# Designing a minibinder against a RidA family protein

The target is a RidA family protein from a Nitrososphaerota archaeon.

Target sequence: MKVKRKEIVKPVKGRPPAGPYSRAVRFGDLVFVSGISPRNSDGSPFKGSFEKEVQNVLDNIGKVLEDAGSGLDNVLKVTVILRDEIDWERMNSVYRKFFPKEPPARTTFQSGIGASVEMDAIAYVS

Starting binder sequence: MYLVIIEFASGHKIARSPNGALDENPGHAPPYRTLRAAERTVDRIRREIAEDPENADIRAFVEPAS

In silico complex, binder last:
């Protein structure tokens, strides 16, 4: 087995980072995705119903994972940050459609983020 | 010790811990040390509820930790 090293995922379908961090990092068979908030392809904030904003975040995570040779079916862990605790059930109503079988491990918490929702992910490459 | 509880129209409950973690199992949630801290959190959540009439059936409240 070769010595594993940190590899920066080149954004192709996913949007490049806007700051001093990588969009995603690969180490061996694991992929670590930076926090993603609702965004249009040009980087501007995506605005819609809360449900559409959750959908947008999960779709964008999917694009980043594809760039890494992974996909939403390979997600092992998600962290969900909600601006408003009361959106818990609405978030789950969309979220469950993306992970209908064998859902990843999850941590959910509230924080004073500027967007309605933000998520990161850890996935594997098979 | 005090729990901050959010109850949805469905009857489902979650707890909000002092650090922001949200827990489906309120009995396992870390409690607030003082009533005042729990009440400040509940007051903020109640203001969020009040922003949209569609949220009228959501409740936030403090309860004593067991």

All structures and binding effects described here come from computation, not measurement.

## The contacts around target Trp88 and Glu85

Step 1 tries I14F, and scoring places it far below the starting design in predicted binding. Ile14, on the binder's second strand, rests against the target's Trp88. With phenylalanine there, the binder cannot be placed reliably. Aromatic rings often pair well, but this one may be too bulky for the space. The starting sequence remains the working design.

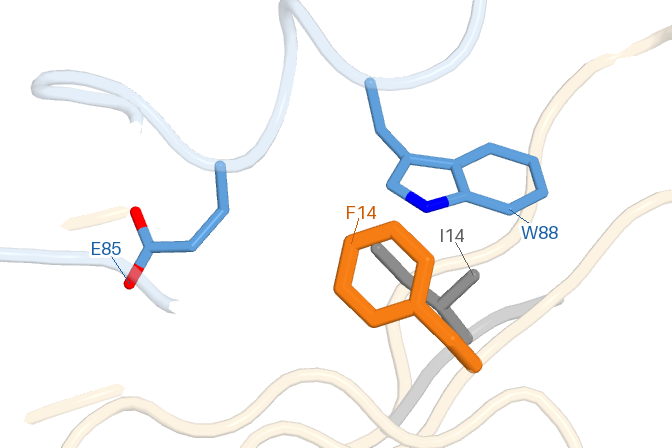
Binder mutation I14F beside target Glu85 and Trp88, with the old side chain gray, the new one orange and target residues blue. These views use one predicted model apiece and draw its polar contacts as dashes; a bond that most other predictions lack is treated as absent in the text.

Step 2 combines H12K and R44E, and next to the working design this variant is predicted to bind worse. On the second strand, binder His12 only grazes target Trp88 and Glu89, whereas lysine lies against Trp88. On the binder's helix, Arg44 loses its salt bridge to target Glu85, and the replacement glutamate finds no lasting partner. Reversing a charge near an acidic residue is the likelier cost, though the mutations are not separated. Both are dropped.

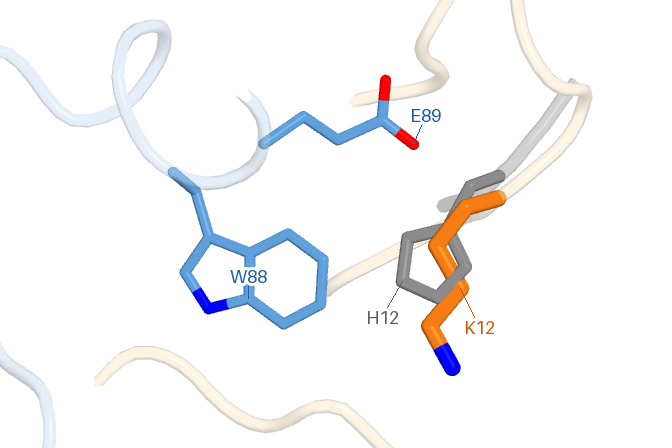
Binder mutation H12K with target Trp88 and Glu89.

In step 3, R44Q alone leaves the binder's predicted hold looser. Glutamine is polar but neutral, so it cannot reproduce the salt bridge to target Glu85, and the binding arrangement becomes uncertain. Two substitutions now suggest that positive charge matters here, and Arg44 stays.

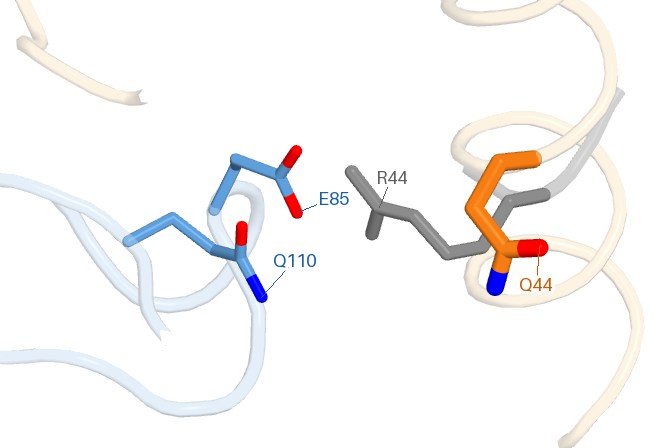
Binder mutation R44Q with target Glu85 and Gln110.

Step 4 pairs I14F with I49M, and this binder is expected to underperform the working design by a wide margin. The original isoleucines touch target Trp88 and Ile86, respectively, while the variant has no dependable placement. I14F alone had a similar effect, so we learn only that methionine at helix position 49 does not rescue it. Neither is kept.

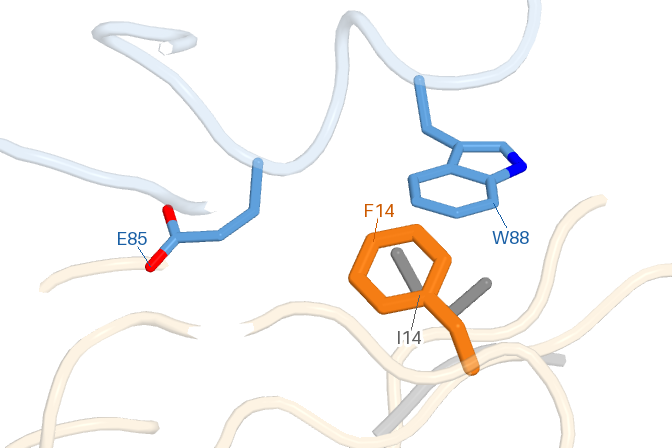
Binder mutation I14F with target Glu85 and Trp88.

With F8Y and I45L in step 5, the modelled complex seems more loosely bound. Phe8, on the binder's first strand, nestles against target Ile86, Trp88 and Glu89. Tyrosine keeps those contacts and adds a hydrogen bond to the backbone of Glu85. Leucine at helix position 45 touches Glu85 as isoleucine did, but binder Glu48 loses contact with target Asp84. A new hydrogen bond need not repay the cost of taking a hydroxyl out of water, though either mutation could be responsible. The pair is discarded.

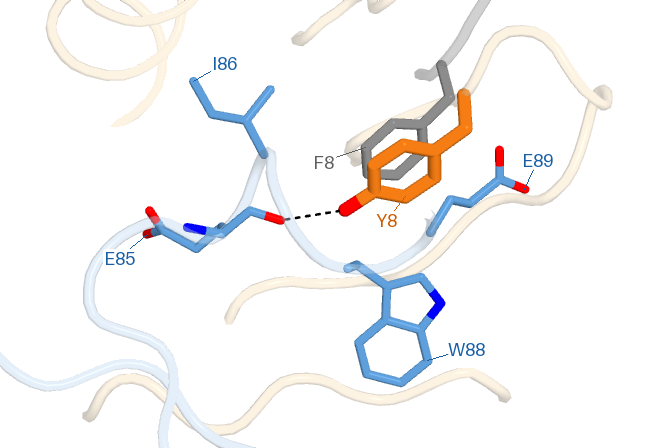
Binder mutation F8Y with target Glu85, Ile86, Trp88 and Glu89.

In step 6, R16A weakens predicted binding. From the second strand, binder Arg16 lies along target Glu85, forms a salt bridge with it and hydrogen-bonds to Gln110. Alanine is uncharged and short, and only brushes Glu85. A new contact between binder Asn55 and target Ile86 apparently does not compensate, so Arg16 is retained.

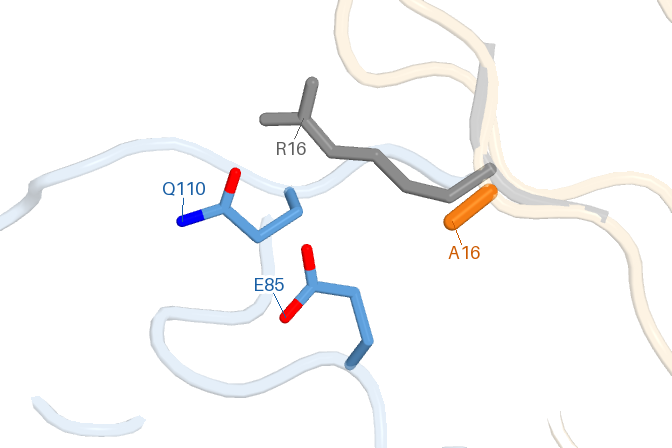
Binder mutation R16A with target Glu85 and Gln110.

## The acidic residues flanking target Ile86 and Trp88

Step 7 introduces E48L, which scores above the working design for predicted binding. Glu48, on the binder's helix, touches target Asp84 but brings its negative charge close to both Asp84 and Glu85. Leucine preserves the contact without the charge, so relief of repulsion is the likely explanation. E48L enters the working design.

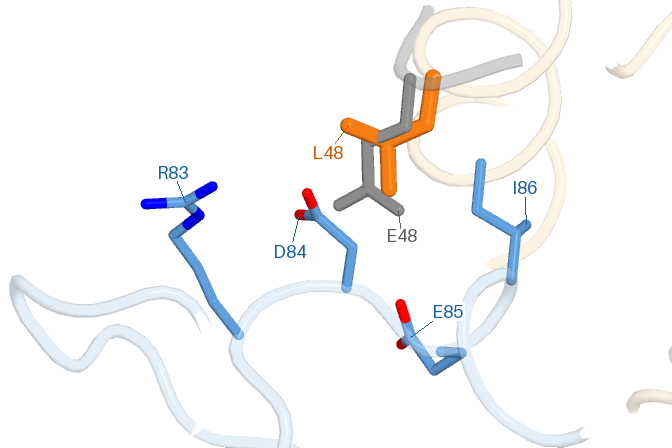
Binder mutation E48L with target Arg83, Asp84, Glu85 and Ile86.

Step 8 makes F8W and S10E, and the variant is predicted to bind about as well as the working design. Tryptophan covers the same target residues as phenylalanine: Ile86, Trp88 and Glu89. In the adjoining binder loop, Ser10 trades its hydrogen bond to Glu89 for a glutamate that sets like charges side by side. Both mutations may be mild, or a gain may offset a loss. Neither is adopted.

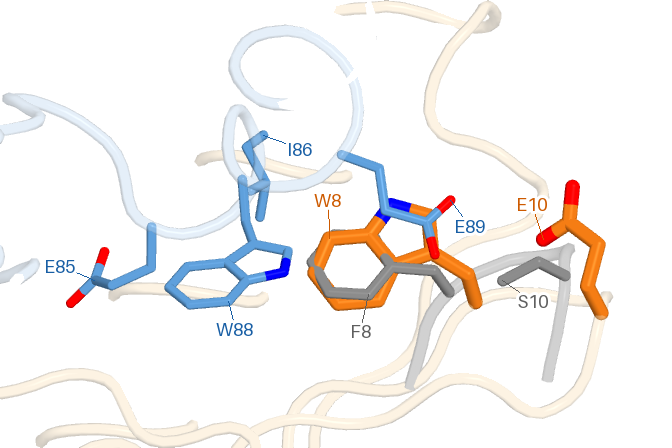
Binder mutations F8W and S10E with target Glu85, Ile86, Trp88 and Glu89.

## Target Trp88 and the neighboring strand

In step 9, H12Q and A21L together tighten the predicted hold. Where binder His12 made only glancing contacts, glutamine hydrogen-bonds to target Trp88, whose ring NH is a natural partner for an amide oxygen. On the binder's third strand, Ala21 skims target Thr108 and Phe109, and leucine adds only a faint touch on Thr107. The hydrogen bond is the more visible change, but this step cannot divide the credit. Both mutations are carried forward.

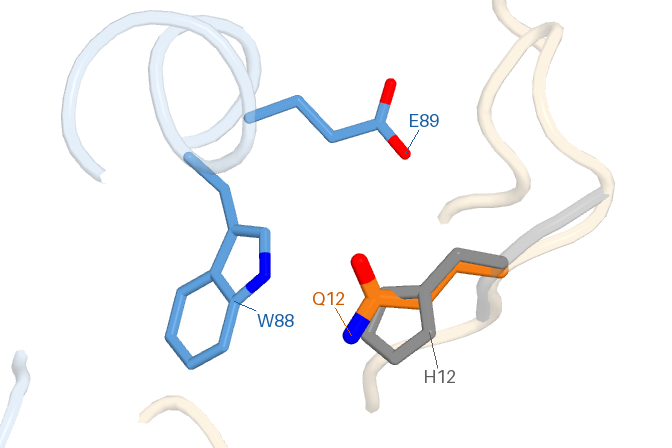
Binder mutation H12Q with target Trp88 and Glu89.

The binder with E24D and E51R, in step 10, is expected to outbind the working design. Binder loop residue Glu24 by now makes only slight contact with target Trp88, and the shorter aspartate settles against it. Helix position 51 has no persistent target contact as either glutamate or arginine. Closer packing could help, as could a more positive binder facing an acidic surface, but neither effect is isolated. Both mutations join the working design.

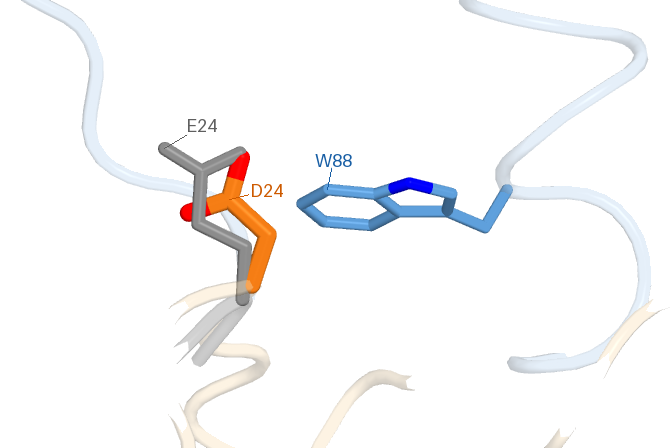
Binder mutation E24D with target Trp88.

With L21G in step 11, the modelled complex seems about as tightly bound as before. Removing the binder's side chain loses the faint contact with target Thr107 and leaves those with Thr108 and Phe109. Leucine appears to contribute little, which points indirectly to Gln12 as the source of the gain in step 9. The working design keeps Leu21.

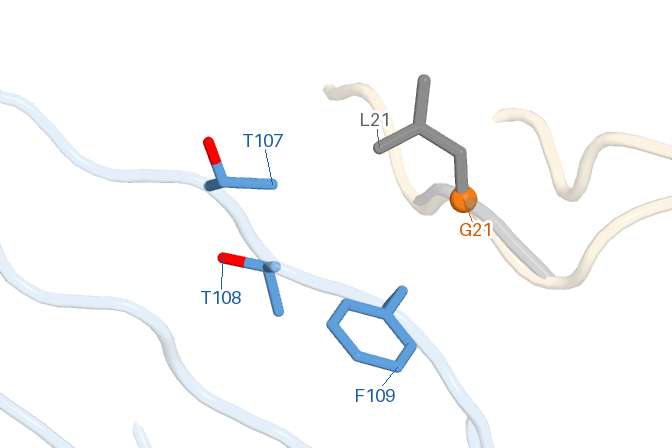
Binder mutation L21G with target Thr107, Thr108 and Phe109.

Step 12 combines L22E and L48M, which greatly weaken predicted binding. Leu22, on the binder's third strand, fits among target Glu85, Trp88, Thr108, Phe109 and Gln110, and its backbone hydrogen-bonds to that of Thr108. Glutamate holds none of these contacts, while methionine at position 48 still touches target Asp84.

The binder shifts, losing the backbone bond from its Gly20 to target Gln110, the Gln12 hydrogen bond and the Asp24 contact. New contacts, including a hydrogen bond from binder Asp23 to target Trp88, do not make up the difference. The probable cause is a negative charge in a partly hydrophobic site beside Glu85, although it is not tested alone. Both leucines stay.

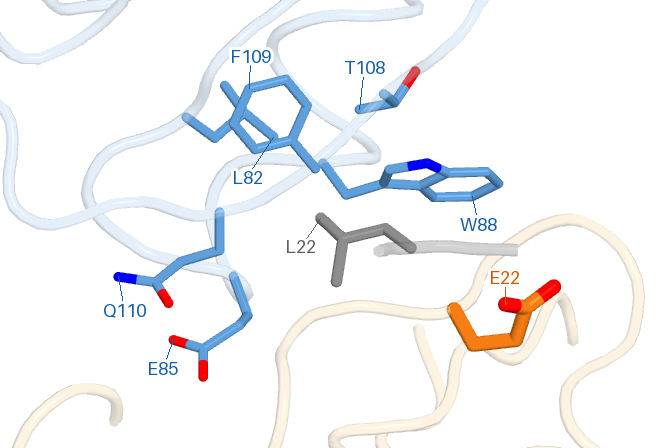
Binder mutation L22E with target Leu82, Glu85, Trp88, Thr108, Phe109 and Gln110.

Step 13 tests G20R and L22F, and scoring puts their predicted binding far below that of the working design. Binder Gly20 and Leu22 make the backbone hydrogen bonds to target Gln110 and Thr108 that join the two proteins' strands. With the larger residues, no trustworthy arrangement emerges. Arginine may restrict a backbone that needs glycine's freedom, or phenylalanine may crowd the leucine site. Neither is kept.

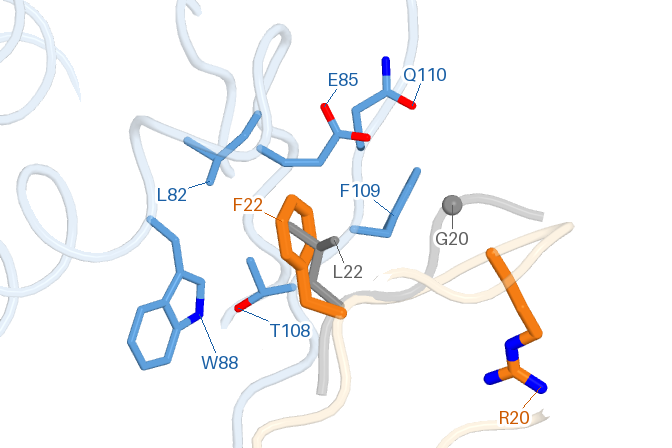
Binder mutations G20R and L22F with target Leu82, Glu85, Trp88, Thr108, Phe109 and Gln110.

## The charged side chains and the Ile86 patch

Step 14 brings Q12R and R44Q, a variant predicted to bind worse than the working design. Binder position 12 exchanges its hydrogen bond to target Trp88 for a salt bridge with Glu89, but also approaches the positive Arg96. Binder Gln44 has no stable contact to replace the bridge to Glu85. Since R44Q was unfavorable alone in step 3, it may account for the loss, leaving the effect of Arg12 unclear. Both are set aside.

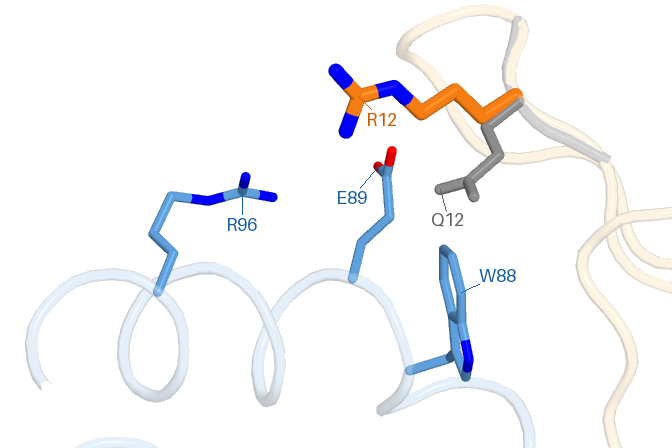
Binder mutation Q12R with target Trp88, Glu89 and Arg96.

In step 15, I45N and L48W leave the predicted hold much looser. Binder Asn45 still touches target Glu85 and adds hydrogen bonds to it and Asp84. Trp48 reaches beyond Asp84 to target Arg83 and Ile86 and hydrogen-bonds to Asp87. Binder Ile6 and Arg44 also gain partners. These richer contacts do not explain the result. Burying a polar asparagine or accommodating a large ring may carry a hidden cost, and the working design is unchanged.

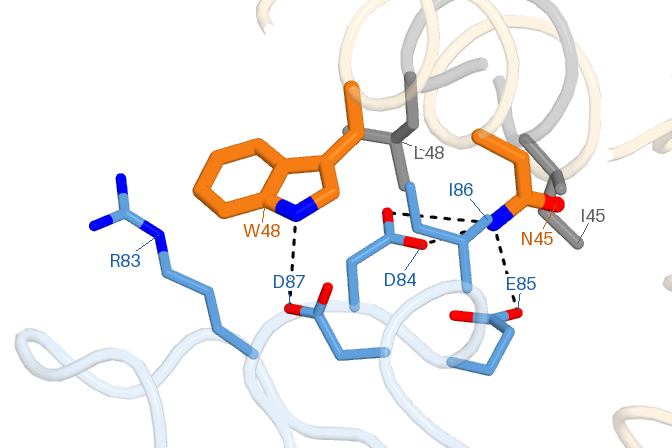
Binder mutations I45N and L48W with target Arg83, Asp84, Glu85, Ile86 and Asp87.

The binder with F8H and L48A, in step 16, is expected to underperform the working design. Histidine still meets target Ile86, Trp88 and Glu89, but is smaller and more polar than phenylalanine. Alanine gives up leucine's close contact with target Asp84, only grazing it and Ile86. Either mutation could reduce the hydrophobic surface buried on binding, and neither is adopted.

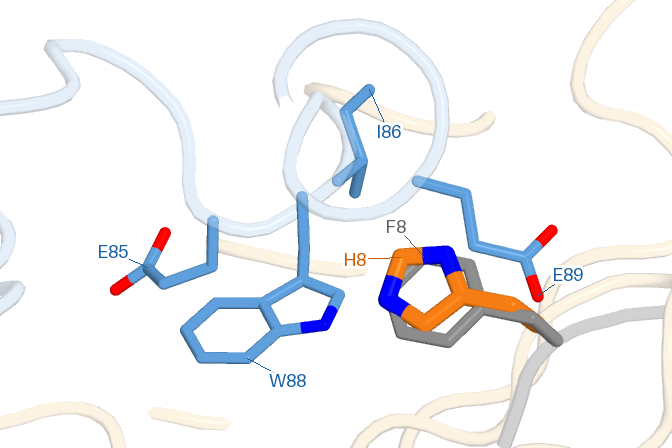
Binder mutation F8H with target Glu85, Ile86, Trp88 and Glu89.

## What the target wants from a binder

The best design overall carries H12Q, A21L, E24D, E48L and E51R. It is predicted to bind far better than the starting design, and its interface is modelled with confidence.

Final binder sequence: MYLVIIEFASGQKIARSPNGLLDDNPGHAPPYRTLRAAERTVDRIRRLIARDPENADIRAFVEPAS

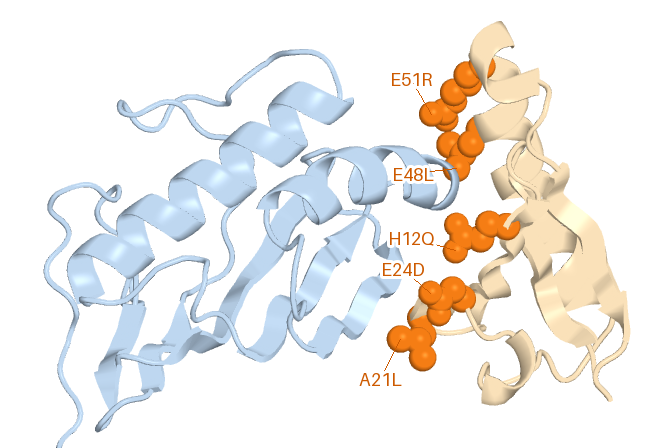
The final complex, with the target pale blue, the binder pale orange and side chains that differ from the start as orange spheres.

Around the target's acidic Asp84 and Glu85, the predictions favor arginines at binder positions 16 and 44 and an uncharged leucine at 48. Binder Ile6 and Ile45 also lie against Glu85. Across target Ile86 and Trp88, they favor hydrophobic residues of suitable size: Phe8 (with tryptophan possibly tolerated), Ile14 and Ile58. At the margins, binder Gln12 and Asp24 meet Trp88, and Ser10 hydrogen-bonds to target Glu89.

Along the target strand, the predictions favor keeping binder Gly20 and Leu22 with their backbone hydrogen bonds, while the side chain at 21 matters little. They argue against phenylalanine at 14, removing either arginine and placing negative charge near Glu85. Extra contacts or hydrogen bonds alone are no assurance of tighter predicted binding.